Q: The target is the S1 motif domain of polyribonucleotide nucleotidyltransferase from Treponema pallidum.

Target sequence: GRVYQGVVKRIVEFGAFVEIFPGKEGLCHVSKLSRSRVSKVSDVLQEGQRICVKLIDIDRMGRLNLSYI

Starting minibinder: QNYIFKDGKGKLYTRRELSYLLDFIRDFFKENPKIKKWLKENIKKEGFLEDFDKFIEKYYPDDFETKRYARIIKKFLPSLKKRKEFKEILNQ

This is the structural model for those sequences.
């Protein structure tokens, strides 16, 4: 998967939505936030934060699945 | 901007965001078929949320990751149990 710089747009209990292109966002699942166990997404990420993510796949619905590097 | 789902804390989700939540749950059930079966059998019972906590602690006492994801999913269950999309996942 290719690496992108993206902006955290929204934090939910199961991950963070990250915009990597204008109008294009994907989900970074809570399991992909770090190598260590993370209690809350908000302990690692904040809305508006710029982060590097790896594009894991694009599903049949065009949804982007991201991993936090 | 069309919100179609509201969680127990009043947070609103679009159709697209709900689809991601449902996939998260679908994957969790695939990896944890005993939890899926328990929910299918118990979700209509009064007090099922408290019983769910007891079930998870009984069968997954040292599985921190499974318990973490179960707690995340639990927060959505009161709102999800009414939705056709979630009922379909439970019955797959």
């Amino acid at each position: 998967g290719r690496v992108y710089q993206g902006v955290v747009k929204r934090i939910v209990e199961f991950g963070a939505f990250v915009e990597i292109f204008p109008g294009k966002e994907g989900l970074c699942h809570v399991s992909k936030l770090s190598r260590s166990r993370v209690s809350k997404v908000s302990d690692v990420l904040q809305e508006g934060q710029r982060i590097c993510v790896k594009l894991i796949d694009i599903d049949r619905m065009g949804r982007l699945n991201l991993s936090y590097i | 901007q069309n919100y179609i789902f509201k969680d127990g804390k009043g947070k609103l989700y679009t159709r697209r965001e709900l689809s991601y939540l449902l996939d998260f749950i679908r994957d969790f059930f695939k990896e944890n078929p005993k939890i899926k079966k328990w929910l299918k059998e118990n979700i209509k019972k009064e007090g099922f949320l408290e019983d769910f906590d007891k079930f998870i602690e009984k069968y997954y006492p040292d599985d921190f990751e499974t318990k973490r994801y179960a707690r995340i999913i639990k927060k959505f269950l009161p709102s999800l149990k009414k939705r056709k999309e979630f009922k379909e996942i439970l019955n797959q």

A: Every structure and binding outcome here is computed, not measured.

Q: In round one, does changing the binder's glutamate 17 to aspartate, leucine 21 to tyrosine and arginine 68 to tryptophan disrupt association?

A: Yes, predicted association is severely disrupted, so the starting design remains the incumbent. In helix 1, Glu17 forms a salt bridge with target Arg10 and Leu21 rests against target Phe14; in helix 4, Arg68 hydrogen-bonds to the backbone of target Val38. The variant has no reliable placement, and no single substitution can be blamed.

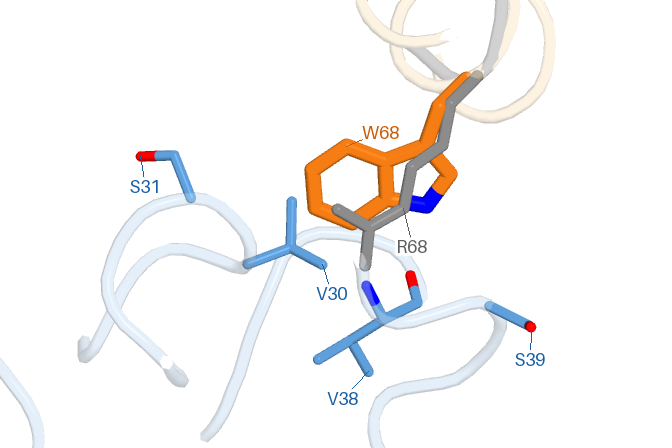
Arginine 68 to tryptophan, overlaid on the earlier pose near target Val30, Val38 and Ser39, with the old side chain gray, the new orange and the target blue. In every panel, a dashed line is a polar contact in that particular model; only those that persist from model to model count as bonds in the text.

Q: Does isoleucine 73 to leucine make this a better binder?

A: No, it is predicted to be no different, and is dropped. Neither side chain at this helix 4 position steadily touches the target, though binder Arg68 gains contact with target Val30.

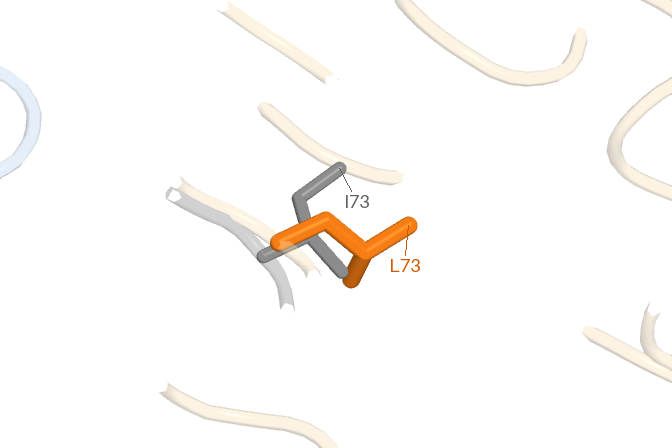
Isoleucine 73 to leucine, with no target residue close enough to draw.

Q: Is the lysine 81 to arginine variant worse at binding than the incumbent?

A: No, it is modelled as equivalent, and the incumbent stays. This helix 4 position keeps its positive charge and still has no lasting target contact.

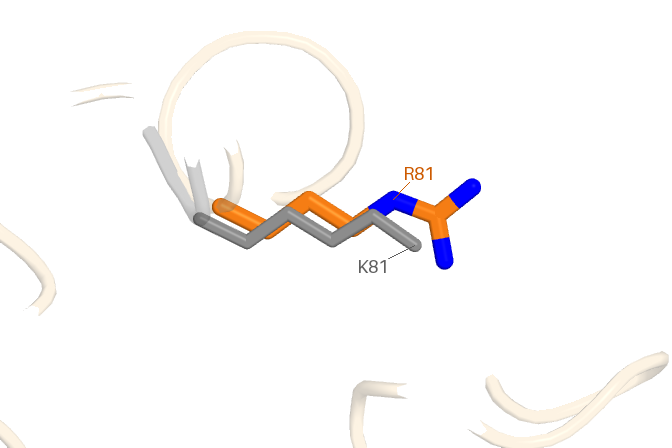
Lysine 81 to arginine, with no target residue nearby.

Q: Is the variant with arginine 16 to leucine, leucine 21 to tyrosine and phenylalanine 24 to tyrosine a stronger binder?

A: No, it is predicted to be far weaker, and is discarded. In helix 1, leucine cannot keep Arg16's salt bridge to target Glu25, and the tyrosines add hydroxyls where Leu21 and Phe24 meet target Phe14. No dependable complex emerges. Tyr21 also features in round one, which makes it suspect without isolating it.

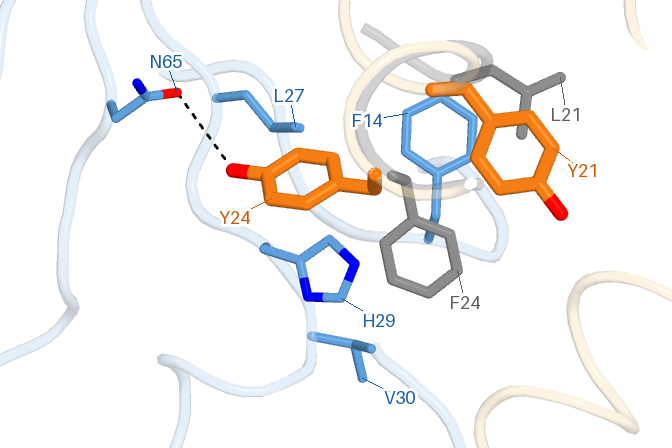
Phenylalanine 24 and leucine 21 to tyrosine, near target Phe14, His29 and Val30.

Q: What's the effect of phenylalanine 64 to lysine, tyrosine 69 to aspartate and arginine 83 to glutamine?

A: Neutral, by prediction, so none is kept. In helix 4, position 64 loses a faint contact with target Arg37, and Asp69 only grazes target Val30, where Tyr69 packs. Binder Arg68 settles against Val30, perhaps compensating. Loop position 83 stays outside the interface.

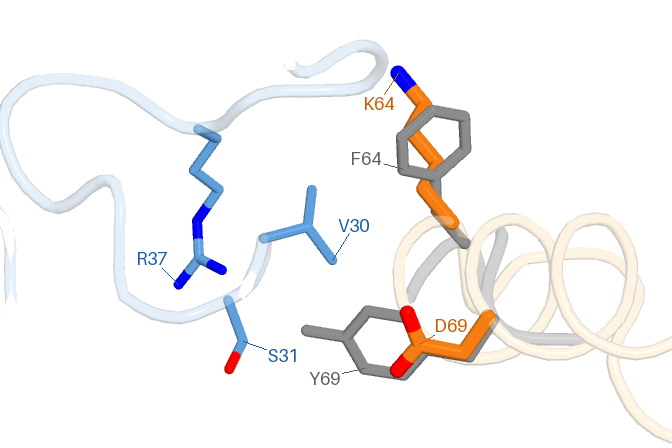
Tyrosine 69 to aspartate and phenylalanine 64 to lysine, near target Val30, Ser31 and Arg37.

Q: Do lysine 11 to arginine and lysine 44 to glycine disrupt association?

A: No, computed association is unaffected, and the incumbent stands. In strand 2, either residue 11 hydrogen-bonds to the backbone of target Ile11 and holds a positive charge near target Arg10, so the chemistry hardly changes. Loop position 44 makes no steady contact.

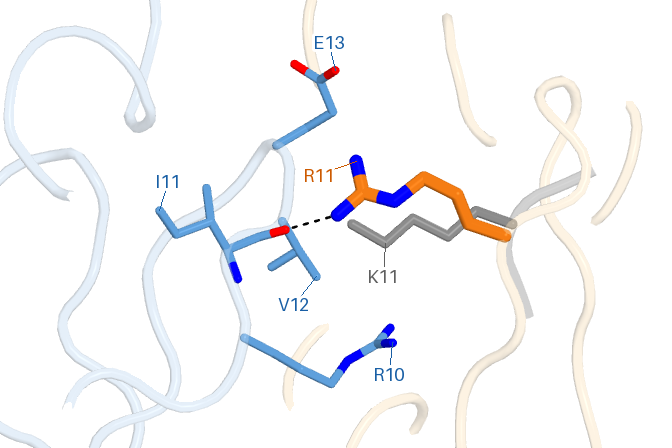
Lysine 11 to arginine, beside target Arg10 and Ile11.

Q: Does lysine 11 to arginine with phenylalanine 24 to aspartate make a better binder?

A: No, predicted binding is no different, and neither is adopted. Arg11 adds a salt bridge to target Glu47, while Asp24 trades packing against target Phe14, His29 and Val30 for a hydrogen bond to His29. Binder Arg68 replaces Tyr69 against target Val30. Gains may offset losses, but the ring at 24 appears dispensable here.

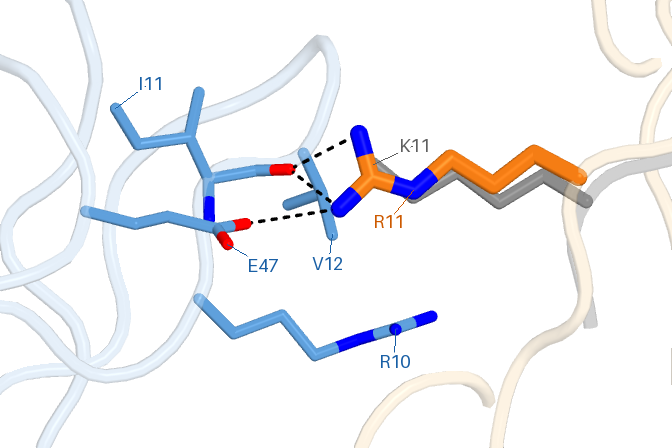
Lysine 11 to arginine, with target Arg10, Ile11 and Glu47.

Q: Is the variant with tyrosine 59 to asparagine and phenylalanine 76 to tyrosine worse at binding?

A: No, it is predicted to be better, and becomes the incumbent. In helix 4, Tyr76 keeps the ring against target Glu13 and Phe14 and adds a hydrogen bond to Glu13's backbone, although binder Glu17 loses packing against target Arg10. Position 59, in helix 3, has no steady contact, so the new hydroxyl is a plausible but unisolated cause.

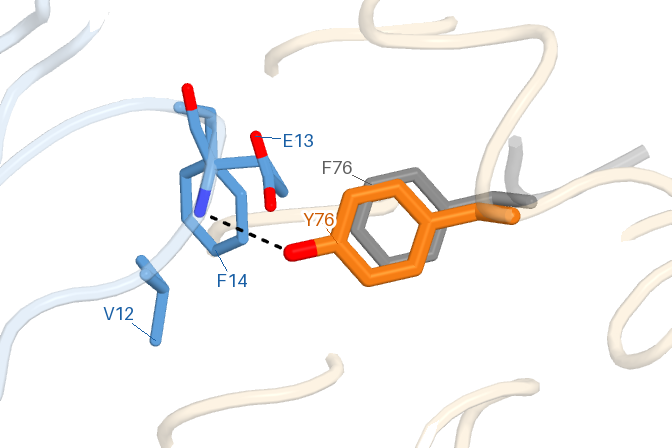
Phenylalanine 76 to tyrosine, with target Val12, Glu13 and Phe14.

Q: Do serine 19 to alanine, tyrosine 20 to glutamate and aspartate 23 to tryptophan give a stronger binder?

A: No, a far weaker one in the prediction, with no trustworthy placement, so the incumbent holds. In helix 1, Ser19 hydrogen-bonds to target Arg63, and Asp23 pairs with its charge. Tyr20 lies against target Phe17, Leu27 and Arg63 and hydrogen-bonds to Leu64's backbone. Removing Arg63's polar partners while putting charge on a hydrophobic patch probably undermines this region.

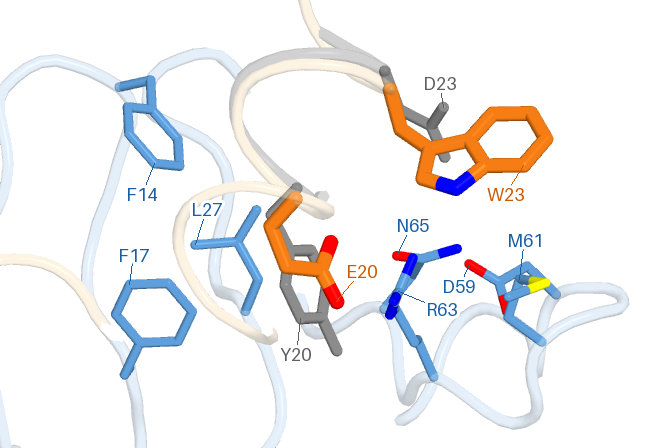
Tyrosine 20 to glutamate and aspartate 23 to tryptophan, near target Phe17, Leu27 and Arg63.

Q: What's the effect of isoleucine 4 to valine and lysine 75 to valine?

A: Positive in the model, and both carry forward. In helix 4, Val75 gives up lysine's salt bridge to target Glu13 but still touches that residue, and binder Tyr20 gains contact with target Phe14. Position 4, in strand 1, lies off the interface. Either substitution could be responsible, but the bridge seems expendable, as exposed ones often are.

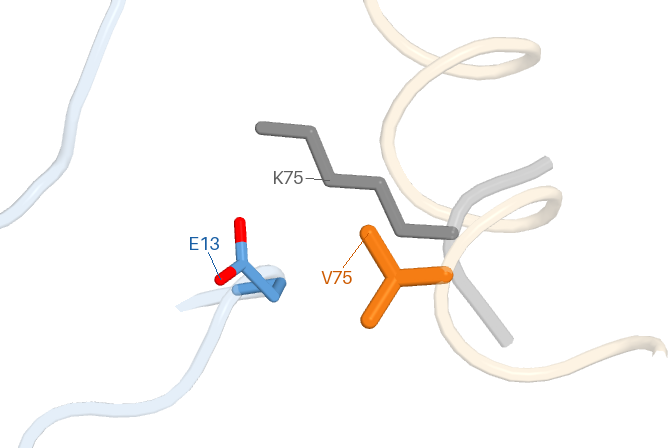
Lysine 75 to valine, beside target Glu13.

Q: Does glutamate 65 to phenylalanine disrupt association?

A: No, predicted association is promoted, giving a new incumbent. Glu65, in helix 4, has no steady contact, whereas Phe65 brushes target Arg37. So light a touch explains little, but binder Arg68 now lies against target Val30 and Ser39, suggesting the helix seats better.

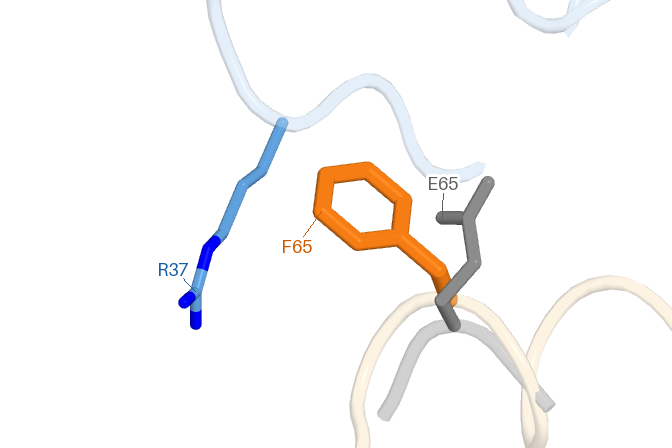
Glutamate 65 to phenylalanine, beside target Arg37.

Q: Do glutamate 17 to methionine and valine 75 to lysine make a better binder?

A: No, a worse one by prediction, and both are dropped. Met17 packs against target Arg10 and Phe17 but cannot form glutamate's salt bridge, and binder Lys11 loses packing against Arg10. Lys75 regains its bridge to target Glu13 without rescuing the pair. Either change could contribute to the loss.

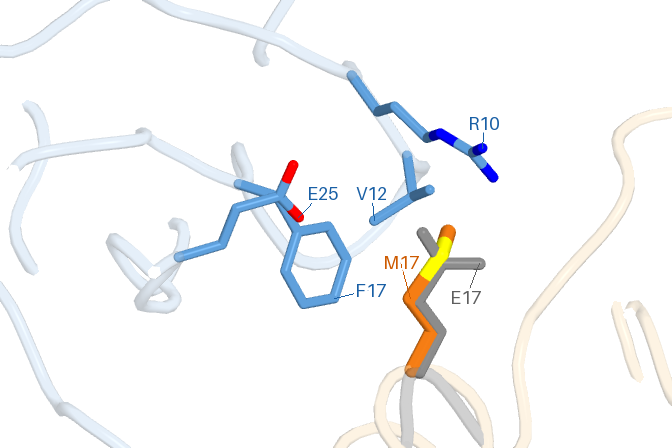
Glutamate 17 to methionine, with target Arg10, Phe17 and Glu25.

Q: Is the glutamate 17 to tyrosine variant worse at binding than the incumbent?

A: Yes, it is predicted to be far worse, and is rejected. No convincing bound arrangement remains to inspect. Tyrosine removes the charge facing target Arg10, and its rigid ring may crowd target Phe17, which would fit the milder loss with flexible methionine.

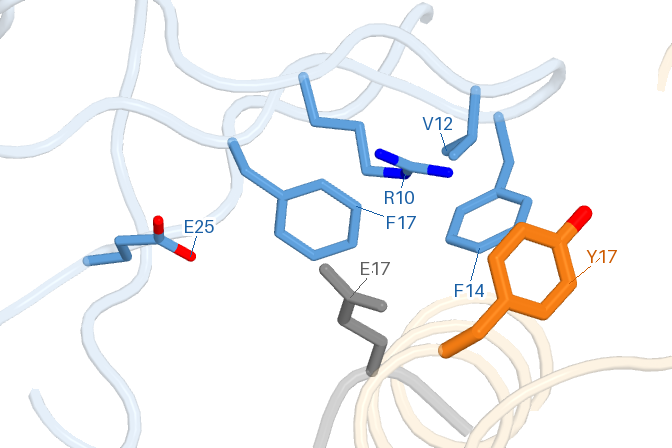
Glutamate 17 to tyrosine, with target Arg10, Phe14 and Phe17.

Q: Is the variant with leucine 12 to isoleucine and isoleucine 72 to leucine a stronger binder?

A: No, it is computed to be far weaker and cannot be placed reliably, so the incumbent stays. Leu12, in strand 2, makes a backbone hydrogen bond to target Arg10, and Ile72, in helix 4, nestles against target Glu13 and Phe14. Only branching changes, so shape probably matters at one or both sites.

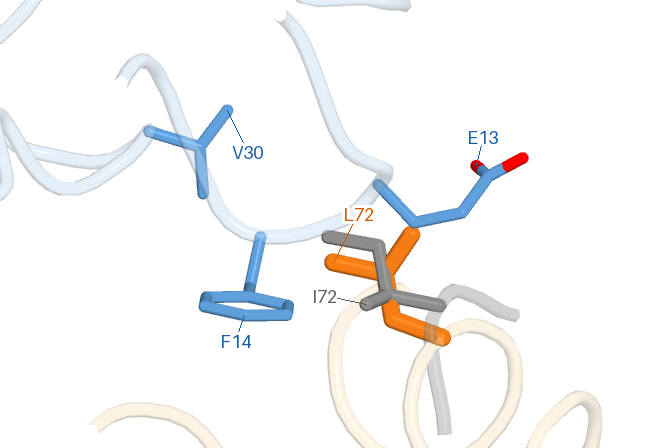
Isoleucine 72 to leucine, with target Glu13, Phe14 and Val30.

Q: What's the effect of isoleucine 25 to leucine and valine 75 to proline?

A: Negative, as modelled, so neither is kept. The contacts don't explain it: position 25, in helix 1, has no steady partner on the target, and Pro75 still meets target Glu13. Proline lacks a backbone hydrogen-bond donor and may distort helix 4.

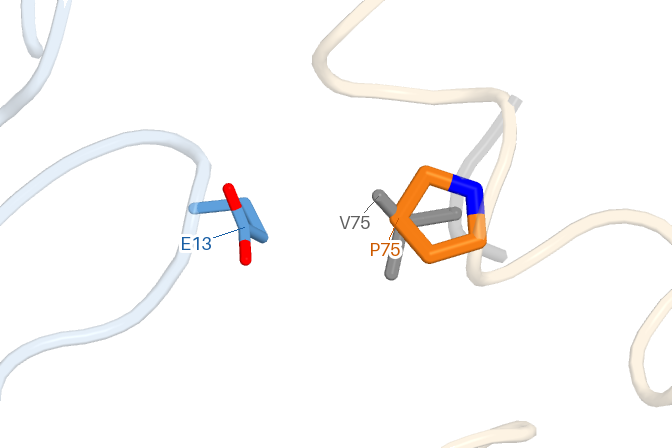
Valine 75 to proline, beside target Glu13.

Q: Do asparagine 2 to methionine, lysine 44 to asparagine and tyrosine 69 to aspartate disrupt association?

A: No, predicted association is promoted, and all three are kept. Loop positions 2 and 44 make no steady contact. Tyr69's packing against target His29 and Val30 shrinks to Asp69's glancing touch on Val30, while binder Phe64 gains contact with target Ser39. Asp69 also appears in the neutral fifth round, so the cause is unclear.

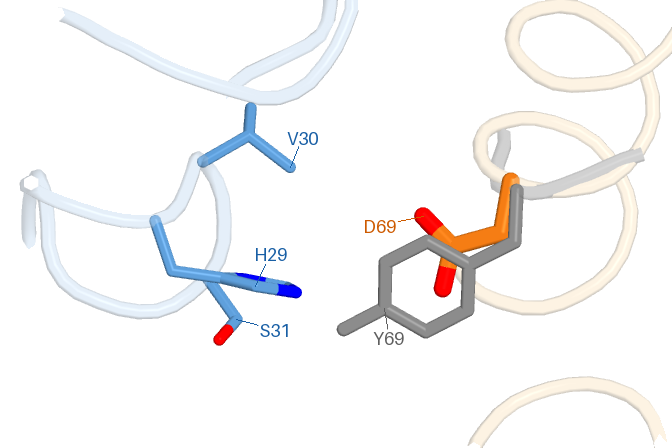
Tyrosine 69 to aspartate, with target His29, Val30 and Ser31.

Q: Which design is best overall?

A: This last incumbent, predicted to bind far better than the start. It carries Met2, Val4, Asn44, Asn59, Phe65, Asp69, Val75 and Tyr76.

Final sequence: QMYVFKDGKGKLYTRRELSYLLDFIRDFFKENPKIKKWLKENINKEGFLEDFDKFIEKNYPDDFFTKRDARIIKVYLPSLKKRKEFKEILNQ

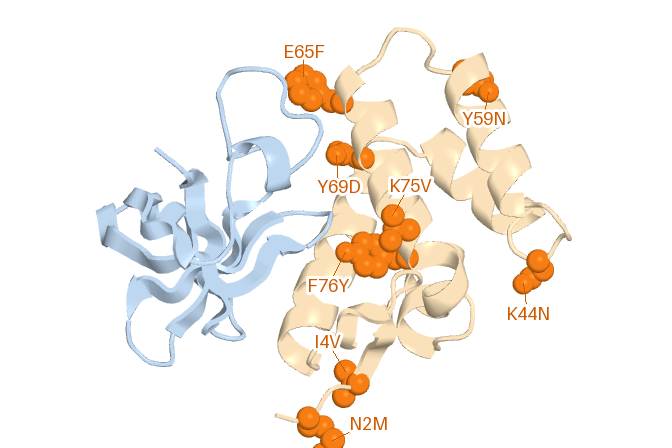
The final complex, with the target pale blue, the binder pale orange and side chains that differ from the start as orange spheres.

Q: What does this target want from a binder?

A: The predictions favor keeping binder Lys11 and Leu12 hydrogen-bonded along target Ile11 and Arg10. In helix 1, they favor glutamate at 17 facing target Arg10, tyrosine at 20 on target Phe17 and Leu27, and polar Ser19 and Asp23 around target Arg63. Target Phe14 is covered by binder Leu21, Ile72 and Tyr76, which also bonds to the backbone of target Glu13. Aromatic residues at 64 and 65, together with Arg68, engage the target loop from Arg37 to Ser39.

Binder positions 24 and 69 tolerate aspartate in the combinations tried, and 75 needs no charge. The clearest thing to avoid is tyrosine at 17. On evidence from combined substitutions only, the predictions also disfavor aspartate or methionine at 17, tyrosine at 21, proline at 75, altered branching at 12 and 72, and replacing Ser19, Tyr20 and Asp23 together.